# Side-chain replacements in a minibinder against Csm6

The target is the CRISPR-associated DNA-binding protein Csm6 from Halobacteria, or possibly one domain of it: MQTFISPIGFNTTSVTRSLLEHGIDSEDTVQLIRPATETNDNRATEAVEDVKRLLQEIEPKIVVHTESIPHNDFEDAVMTCSNLLRTADGEVVVSLSGGARDVLLPLTVATMAHEAAITTTLGYSDIDGQVREFGLPSVSTMPSKGALETLRVVADANSSVTLPELSDNLEAVKSTITRHVSSLEDAGYVTSWIKERNKHVSITLSGRLCIAVV

The starting design is a 72-residue minibinder: MTALEQFILFALQVADEFRKKYGLDPEEFKRELRELARSAARGGLPGDRERARRVYKSLIRYKKREVARMAQ

Predicted structure:
């Protein structure tokens, strides 16, 4: 069971393509987000009904809801989106495309804040018509000075580095490097895996941003 | 056009994107969807909705299986 959350505008292509390429099922819920004040209420209503009709034609039990957000109050809009994300059931799929910018921006901010609870983030590109899945970064934890130095060495690698390579570069014992990598991975700044009996470490987008903001 | 016809056309677009993005070969699915699109355009036949649903779901399962295999 999935809950899909997406802005909806007058053109429904981004919503429809994102949902259908990701895949829908009978027990899914779709939350469509629109501005509380529409420039053309008839077209907004028609767009919602068109999406409902299309989805329910194939999945009659799929639930489609709409939510209006206060486009002229950014904080309220963010908190409304945050509540939708917090109360969503099952796997949470967010489409960060389409609709009014005054809806998309607060939704994006809220989605970043709820990153750990989001299963999948999608984006539809009007330029090439593609739906892409991507990971949202989170920079909420400040690493220790030592861990930050380890992170910088990981960032300088073109792909990945091993724990022995980190130990040699930083002139630090293996237990120190292991502790740094563990704390960085817990914060989401690196990922690690075992290959040929060595632990390999690579930086994430969150890790790159962490370096940039300090 | 009808909701069913719209759905079938979107499913064809989805199949094309799976070829472009993942290098998959969706031609069997596309052939069925094109037959269903022609049927829907002529007023439809009993069972067209369920067949379209089945083909679409099979296409999504095919993508998920193949993408998972590629990640191994």
């Amino acid at each position: 069971m999935q809950t899909f959350i997406s802005p909806i505008g007058f053109n429904t292509t981004s919503v429809t393509r994102s949902l259908l390429e990701h895949g829908i099922d009978s027990e899914d819920t779709v939350q469509l987000i629109r501005p509380a004040t529409e420039t053309n209420d008839n077209r907004a209503t028609e767009a919602v009904e068109d999406v409902k009709r299309l989805l329910q034609e194939i999945e009659p039990k799929i639930v489609v809801h709409t939510e209006s957000i206060p486009h002229n109050d950014f904080e309220d809009a963010v908190m409304t989106c945050s509540n939708l994300l917090r109360t969503a059931d099952g796997e949470v799929v967010v489409s960060l495309s389409g609709g009014a910018r005054d809806v998309l921006l607060p939704l994006t901010v809220a989605t970043m804040a709820h990153e750990a609870a989001i299963t999948t983030t999608l984006g539809y590109s009007d330029i090439d018509g593609q739906v892409r899945e991507f990971g949202l970064p989170s920079v909420s934890t400040m690493p220790s000075k030592g861990a930050l130095e380890t992170l910088r060495v990981v960032a300088d690698a073109n792909s990945s580095v091993t724990l022995p390579e980190l130990s040699d570069n930083l002139e630090a014992v293996k237990s120190t490097i292991t502790r740094h990598v563990s704390s960085l991975e817990d914060a989401g700044y690196v990922t690690s895996w075992i290959k040929e009996r060595n632990k390999h470490v690579s930086i994430t987008l969150s890790g790159r941003l962490c370096i940039a903001v300090v | 056009m009808t909701a069913l016809e719209q759905f079938i056309l979107f499913a064809l677009q989805v199949a094309d994107e799976f070829r472009k993005k993942y290098g998959l070969d969706p031609e069997e699915f596309k052939r069925e969807l094109r037959e269903l699109a022609r049927s829907a355009a002529r007023g439809g036949l009993p069972g067209d909705r369920e067949r379209a649903r089945r083909v679409y779901k099979s296409l999504i399962r095919y993508k998920k299986r193949e993408v998972a295999r590629m990640a191994q």

The site is largely helical. Target L20, L54 and I58 form a hydrophobic patch, bordered by the acidic E21, D25, E57 and E59 and the basic R17 and R53. The binder covers it with helices 1 and 3, setting F7, F10, V14 and Y56 against the patch and E17, K21, R49, R53 and K57 against the charged border.

Nothing here is measured: both the structures and the effects on binding are computational predictions. Each mutant is built on, and compared with, the best design so far, called the template.

1. E17Y, in binder helix 1, weakens the modelled interaction. The original glutamate has mixed surroundings, forming a salt bridge with target R17 while lying against the like charge of target E21. Tyrosine removes both attraction and repulsion and adds a large ring. The mutant cannot be placed reliably on the target, so poor accommodation of that ring is only a guess.

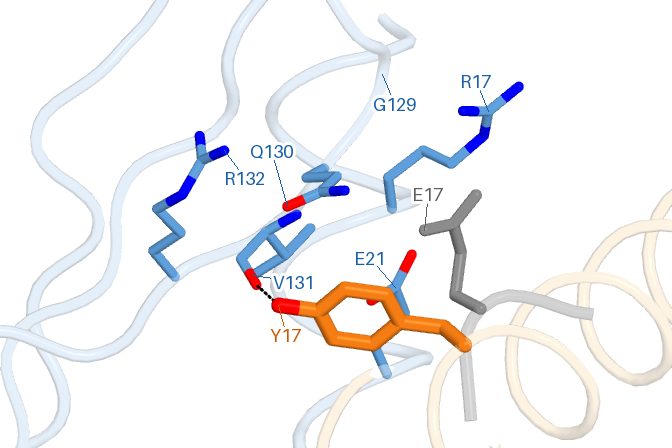
E17Y near target R17, E21, Q130 and V131, with the old side chain in gray, the new one in orange and target residues in blue. Here and below, any dashes link polar atoms that lie close in one sampled model; the discussion ignores those that don't recur across predictions.

2. With E17A at the same position, the modelled interaction gets stronger. Alanine gives up the salt bridge and only grazes target R17 and E21. A reasonable inference is that holding a carboxylate beside target E21 costs more than the bridge returns, and that alanine relieves this without the bulk of tyrosine. This mutant becomes the template.

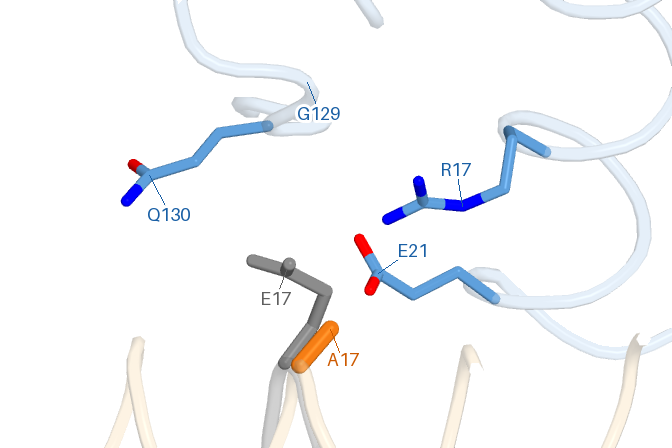
E17A beside target R17, E21, G129 and Q130.

3. L4K in helix 1 and K57L in helix 3 together make the predicted interaction much weaker. In the template, binder L4 rests against target E57, and binder K57 pairs with target D25 and E59. Leucine cannot keep those salt bridges, which makes K57L a natural suspect. However, no dependable arrangement of the complex emerges, and either replacement could be responsible.

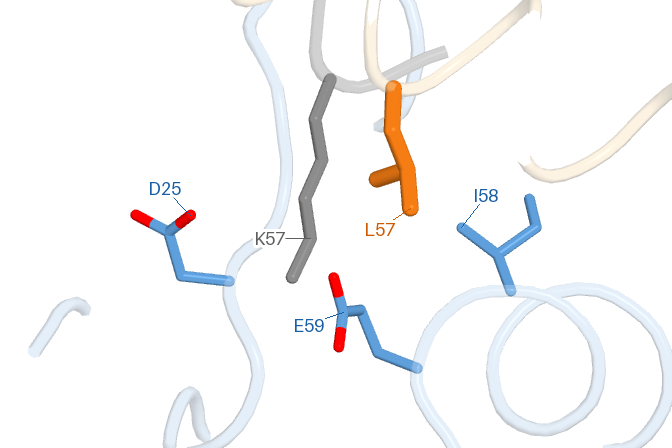
The K57L replacement with target D25, I58 and E59.

4. Y56F, in helix 3, weakens the modelled interaction sharply. The tyrosine lies against target L20 and I58 and hydrogen-bonds to the backbone of L20. Phenylalanine keeps the ring and lacks only the hydroxyl, yet the binder's position becomes uncertain. This suggests that the hydrogen bond matters, perhaps because it fixes an orientation in a way that hydrophobic packing alone does not.

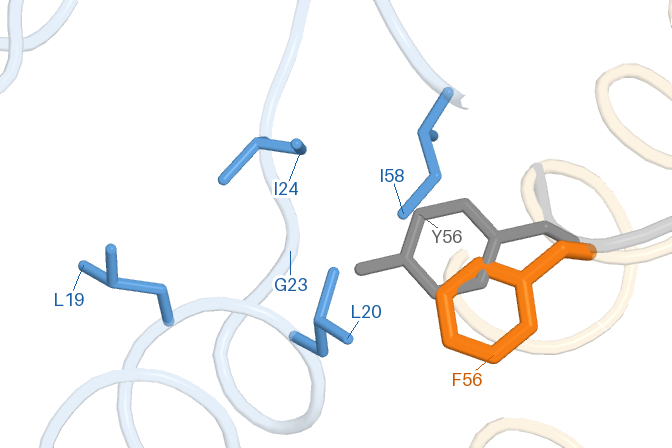
Y56F laid onto the template's pose, among target L19, L20, G23, I24 and I58.

5. The computed interaction is also far weaker with R49M, in helix 3. The arginine both leans on target E57 and forms a salt bridge with it, whereas methionine keeps the contact without the charge. In this template, a long side chain that meets the glutamate without compensating its charge appears to be a poor exchange.

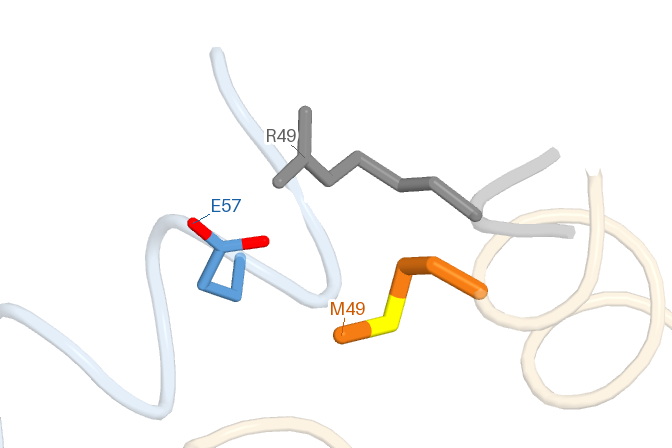
R49M next to target E57.

6. Combining R49N and Y56M in helix 3 leaves the predicted interaction much weaker. Asparagine cannot reproduce the salt bridge to target E57, and methionine has neither the ring that covers target L20 and I58 nor the hydroxyl that reaches the L20 backbone. The new contacts cannot be read with confidence, and the two effects cannot be separated.

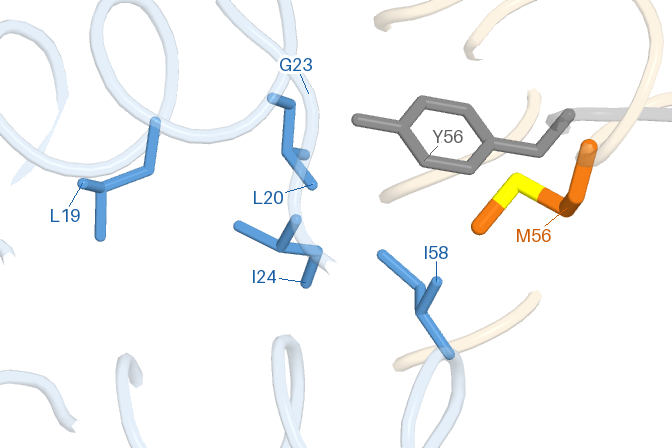
Y56M superposed on the template's pose, with target L20, G23, I24 and I58.

7. F10Y in helix 1, paired with R49Q in helix 3, greatly weakens the modelled interaction. Binder F10 sits against target R17 and L20, where an added hydroxyl might be costly to bury. Glutamine at binder position 49 is polar but offers target E57 no positive charge. Both explanations are tentative, since the mutant has no well-defined binding mode.

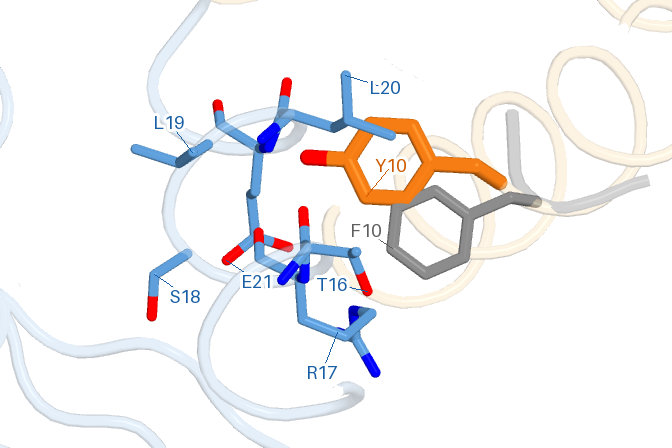
F10Y laid onto the template's pose, near target T16, R17, L20 and E21.

8. When K21L in helix 1 accompanies R49N, the computed interaction again gets much weaker. Binder K21 forms a salt bridge with target E21 and a hydrogen bond to the backbone of target V131, and a leucine side chain can make neither. Asparagine also removes the charge facing target E57. The binder is no longer placed convincingly, and how the loss divides between the replacements is unknown.

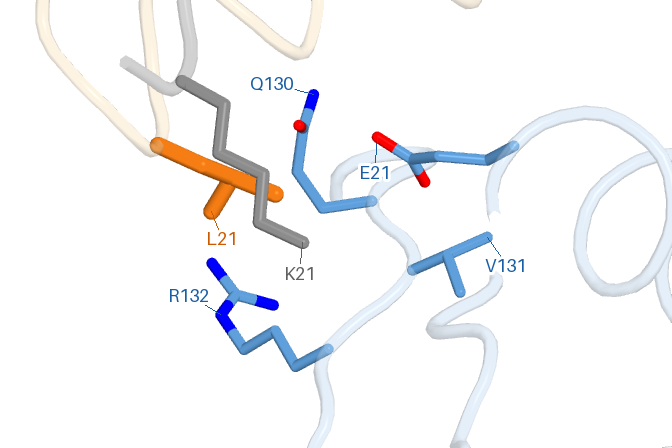
K21L with target E21, Q130, V131 and R132.

9. F18R, in helix 1, gives a far weaker predicted interaction. The phenylalanine packs against target E21, so an arginine might seem well placed for a salt bridge, but it hardly reaches the glutamate. Binder K21 also loses its hydrogen bond to the target V131 backbone, and binder R53 no longer packs against target I58. The ring may therefore help seat the binder as a whole.

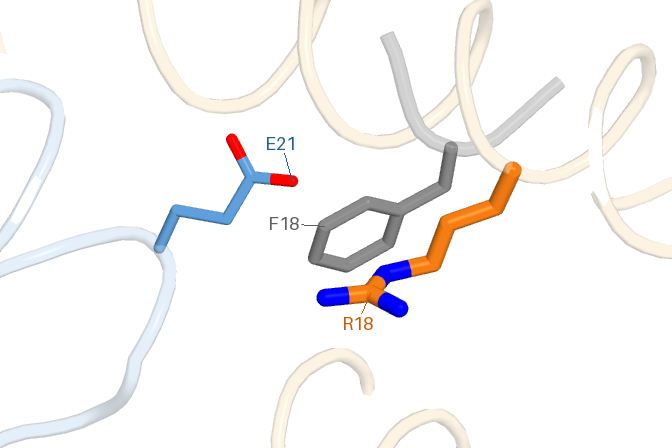
F18R beside target E21.

10. Under R49Y, the modelled interaction weakens greatly. Tyrosine still lies against target E57 from helix 3, but the salt bridge is gone. As with methionine, a large neutral side chain seems unable to make up for the arginine simply by touching the same residue.

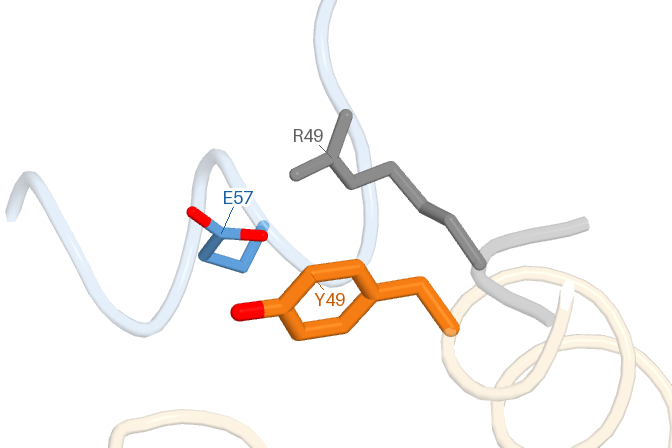
The R49Y replacement and target E57.

11. F7M, in helix 1, makes the computed interaction weaker. Methionine contacts target I58, as the phenylalanine does, but elsewhere binder F18 comes away from target E21 and binder R53 loses its hydrogen bond to the I58 backbone. A flexible chain may support the surrounding interface less well than a flat, rigid ring.

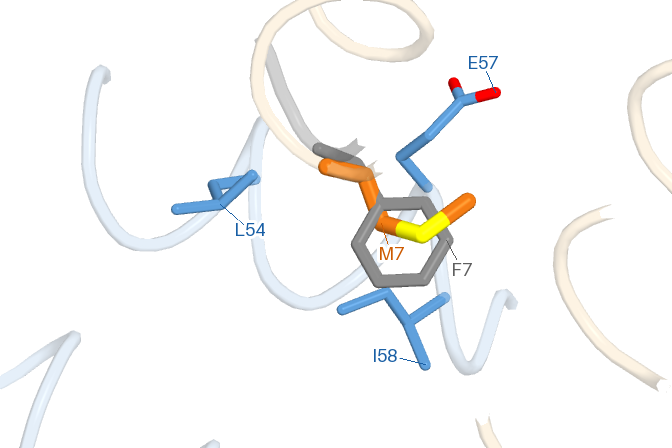
F7M among target L54, E57 and I58.

12. The predicted interaction weakens with R53M in binder helix 3. In the template, this arginine rests on target I58 and hydrogen-bonds to the backbone of target E57 and I58. Methionine packs against both residues, but its side chain cannot donate hydrogen bonds. Binder K57 picks up a bond to the I58 backbone, apparently without making good the loss.

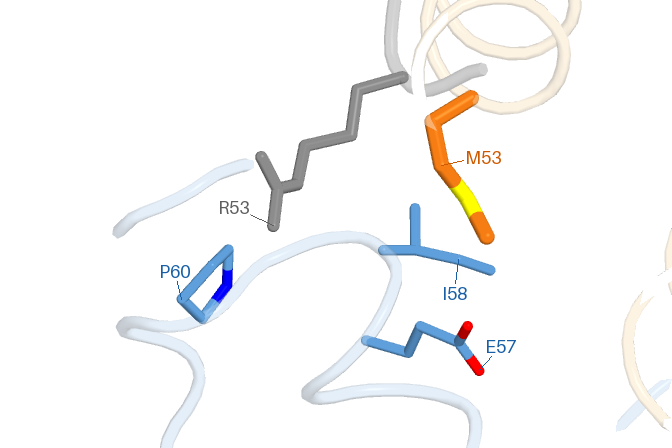
Binder R53M with target E57, I58 and P60.

13. Together, the binder replacements F10V and R53E produce a much weaker modelled interaction. Valine offers less surface than the ring that meets target R17 and L20. Glutamate cannot donate the arginine's hydrogen bonds to the backbone of target E57 and I58, and it brings negative charge to an acidic stretch. Without a trustworthy structure for the mutant, neither replacement can be singled out.

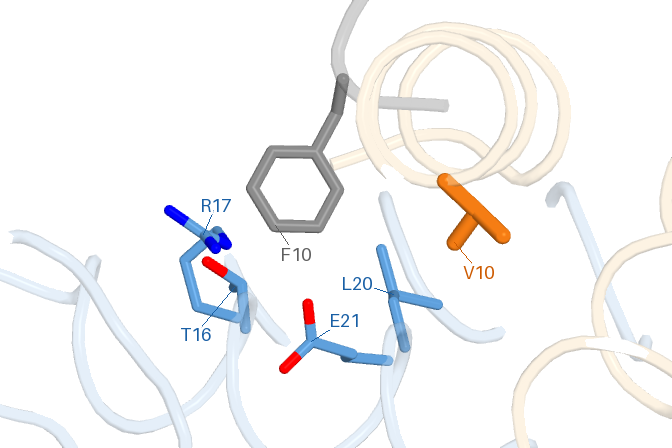
F10V overlaid on the template's pose, with target T16, R17, L20 and E21.

14. F7I weakens the computed interaction by a wide margin. Isoleucine keeps the contact with target I58 and adds one with target E57, while binder F18, further along helix 1, again loses touch with target E21. The contacts do not readily explain so large an effect, but taken with F7M it suggests that shape matters here as well as hydrophobicity.

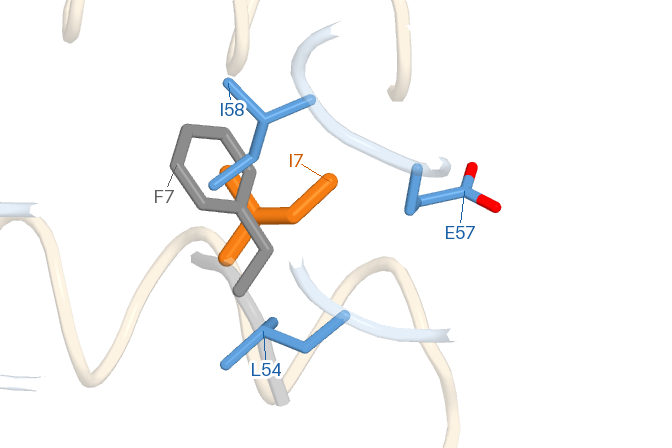
F7I near target L54, E57 and I58.

15. With A3P in helix 1 and R49V in helix 3, the modelled interaction gets stronger. Binder position 3 shifts its contact from target R53 to target E57. Valine also packs against that glutamate, without a salt bridge, and binder Y56 loses its contact with target I58. These changes do not obviously account for a gain. Proline is often tolerated in a helix's first turn, and compact valine may fit where larger neutral residues do not, but neither is tested alone. The salt bridge is evidently dispensable in this combination, and both replacements enter the template.

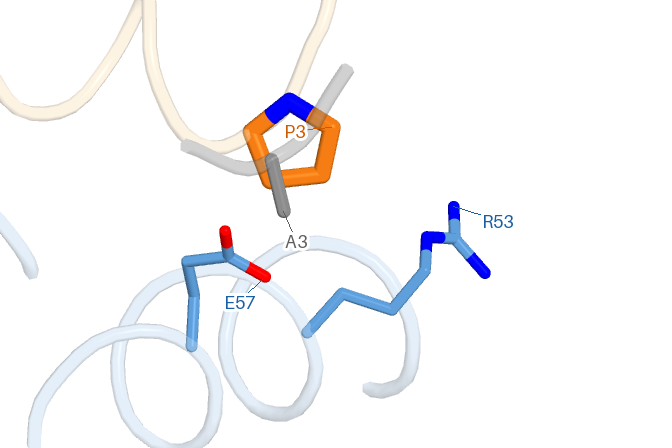
A3P beside target R53 and E57.

16. K57E, in binder helix 3, makes the predicted interaction far weaker. The lysine's salt bridges with target D25 and E59 give way to a carboxylate close to E59. Binder R53 also loses the salt bridge it makes with target E59 in this template. Repulsion from these acidic loop residues is the likely cause.

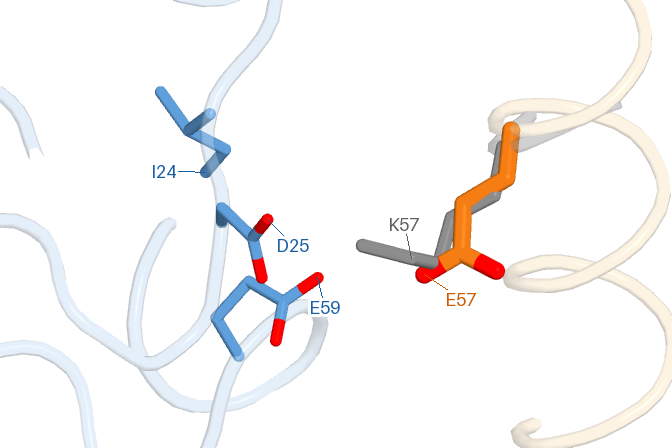
Binder K57E with target I24, D25 and E59.

17. F7M, now on the template carrying A3P and R49V, weakens the modelled interaction severely. Here the phenylalanine spans target L20 and I58, and with methionine the binder finds no reliable placement. The same replacement thus fares poorly in two backgrounds, which supports a preference for the ring.

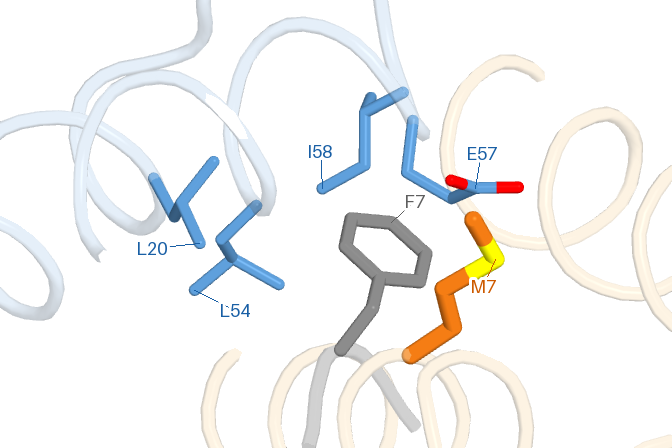
F7M among target L20, L54, E57 and I58.

18. F10I, in helix 1, strengthens the computed interaction. The phenylalanine touches target T16, R17, L20 and L54, whereas isoleucine keeps only L20. Binder Q6 now reaches target L54, and binder V14 leaves target L20. The smaller hydrophobic side chain may let the helix settle more favorably, although the contacts alone do not establish this. The replacement is kept.

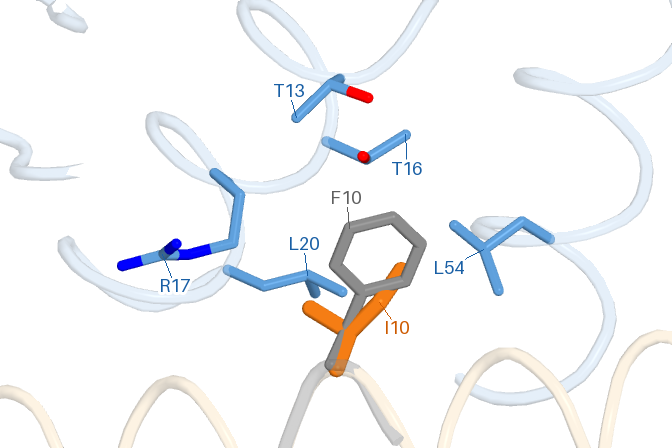
F10I with target T13, T16, R17, L20 and L54.

The best design of the series is mutant 18, which carries A3P, F10I, E17A and R49V. Its interface is predicted with confidence, and its modelled interaction is far stronger than that of the starting design.

Its sequence is: MTPLEQFILIALQVADAFRKKYGLDPEEFKRELRELARSAARGGLPGDVERARRVYKSLIRYKKREVARMAQ

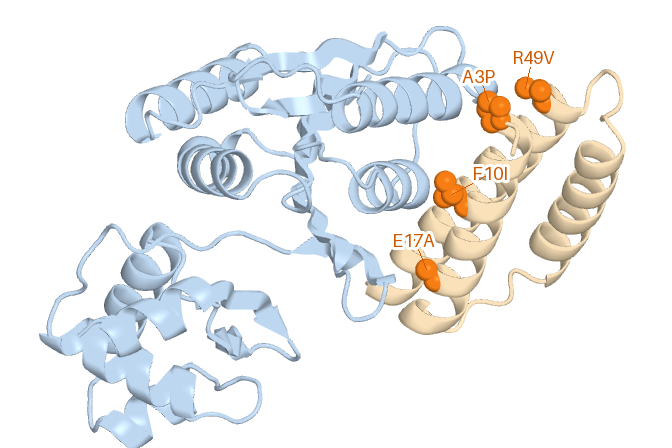
The whole final complex, with the target in pale blue, the binder in pale orange and side chains that differ from the start as orange spheres.

Against this target, the predictions favor a binder that covers target L20 and I58 with hydrophobic side chains of particular shapes. Binder position 7 prefers phenylalanine to methionine or isoleucine, while position 10 does better with isoleucine than with phenylalanine. Position 56 calls for tyrosine, whose ring rests on target L20 and whose hydroxyl, in the final model, bonds to the backbone of target L20 and I24.

Around that patch, the predictions favor basic side chains that can also donate hydrogen bonds. Binder K57 pairs with target D25 and E59, and binder R53 lies along target I58. Binder K21 links target E21 and V131, though its contribution is never isolated. Yet an acidic neighbor does not always call for a positive charge. Near target E21, the preferred binder residues are alanine at 17 and phenylalanine at 18, and against target E57 they are proline at 3 and valine at 49, taken as a pair.

The replacements to avoid in the binder, by these predictions, are those that put an acid at 57, remove the hydroxyl at 56, trade the ring at 7 for an aliphatic chain or the ring at 18 for arginine, or place a large neutral side chain at 17, 49 or 53.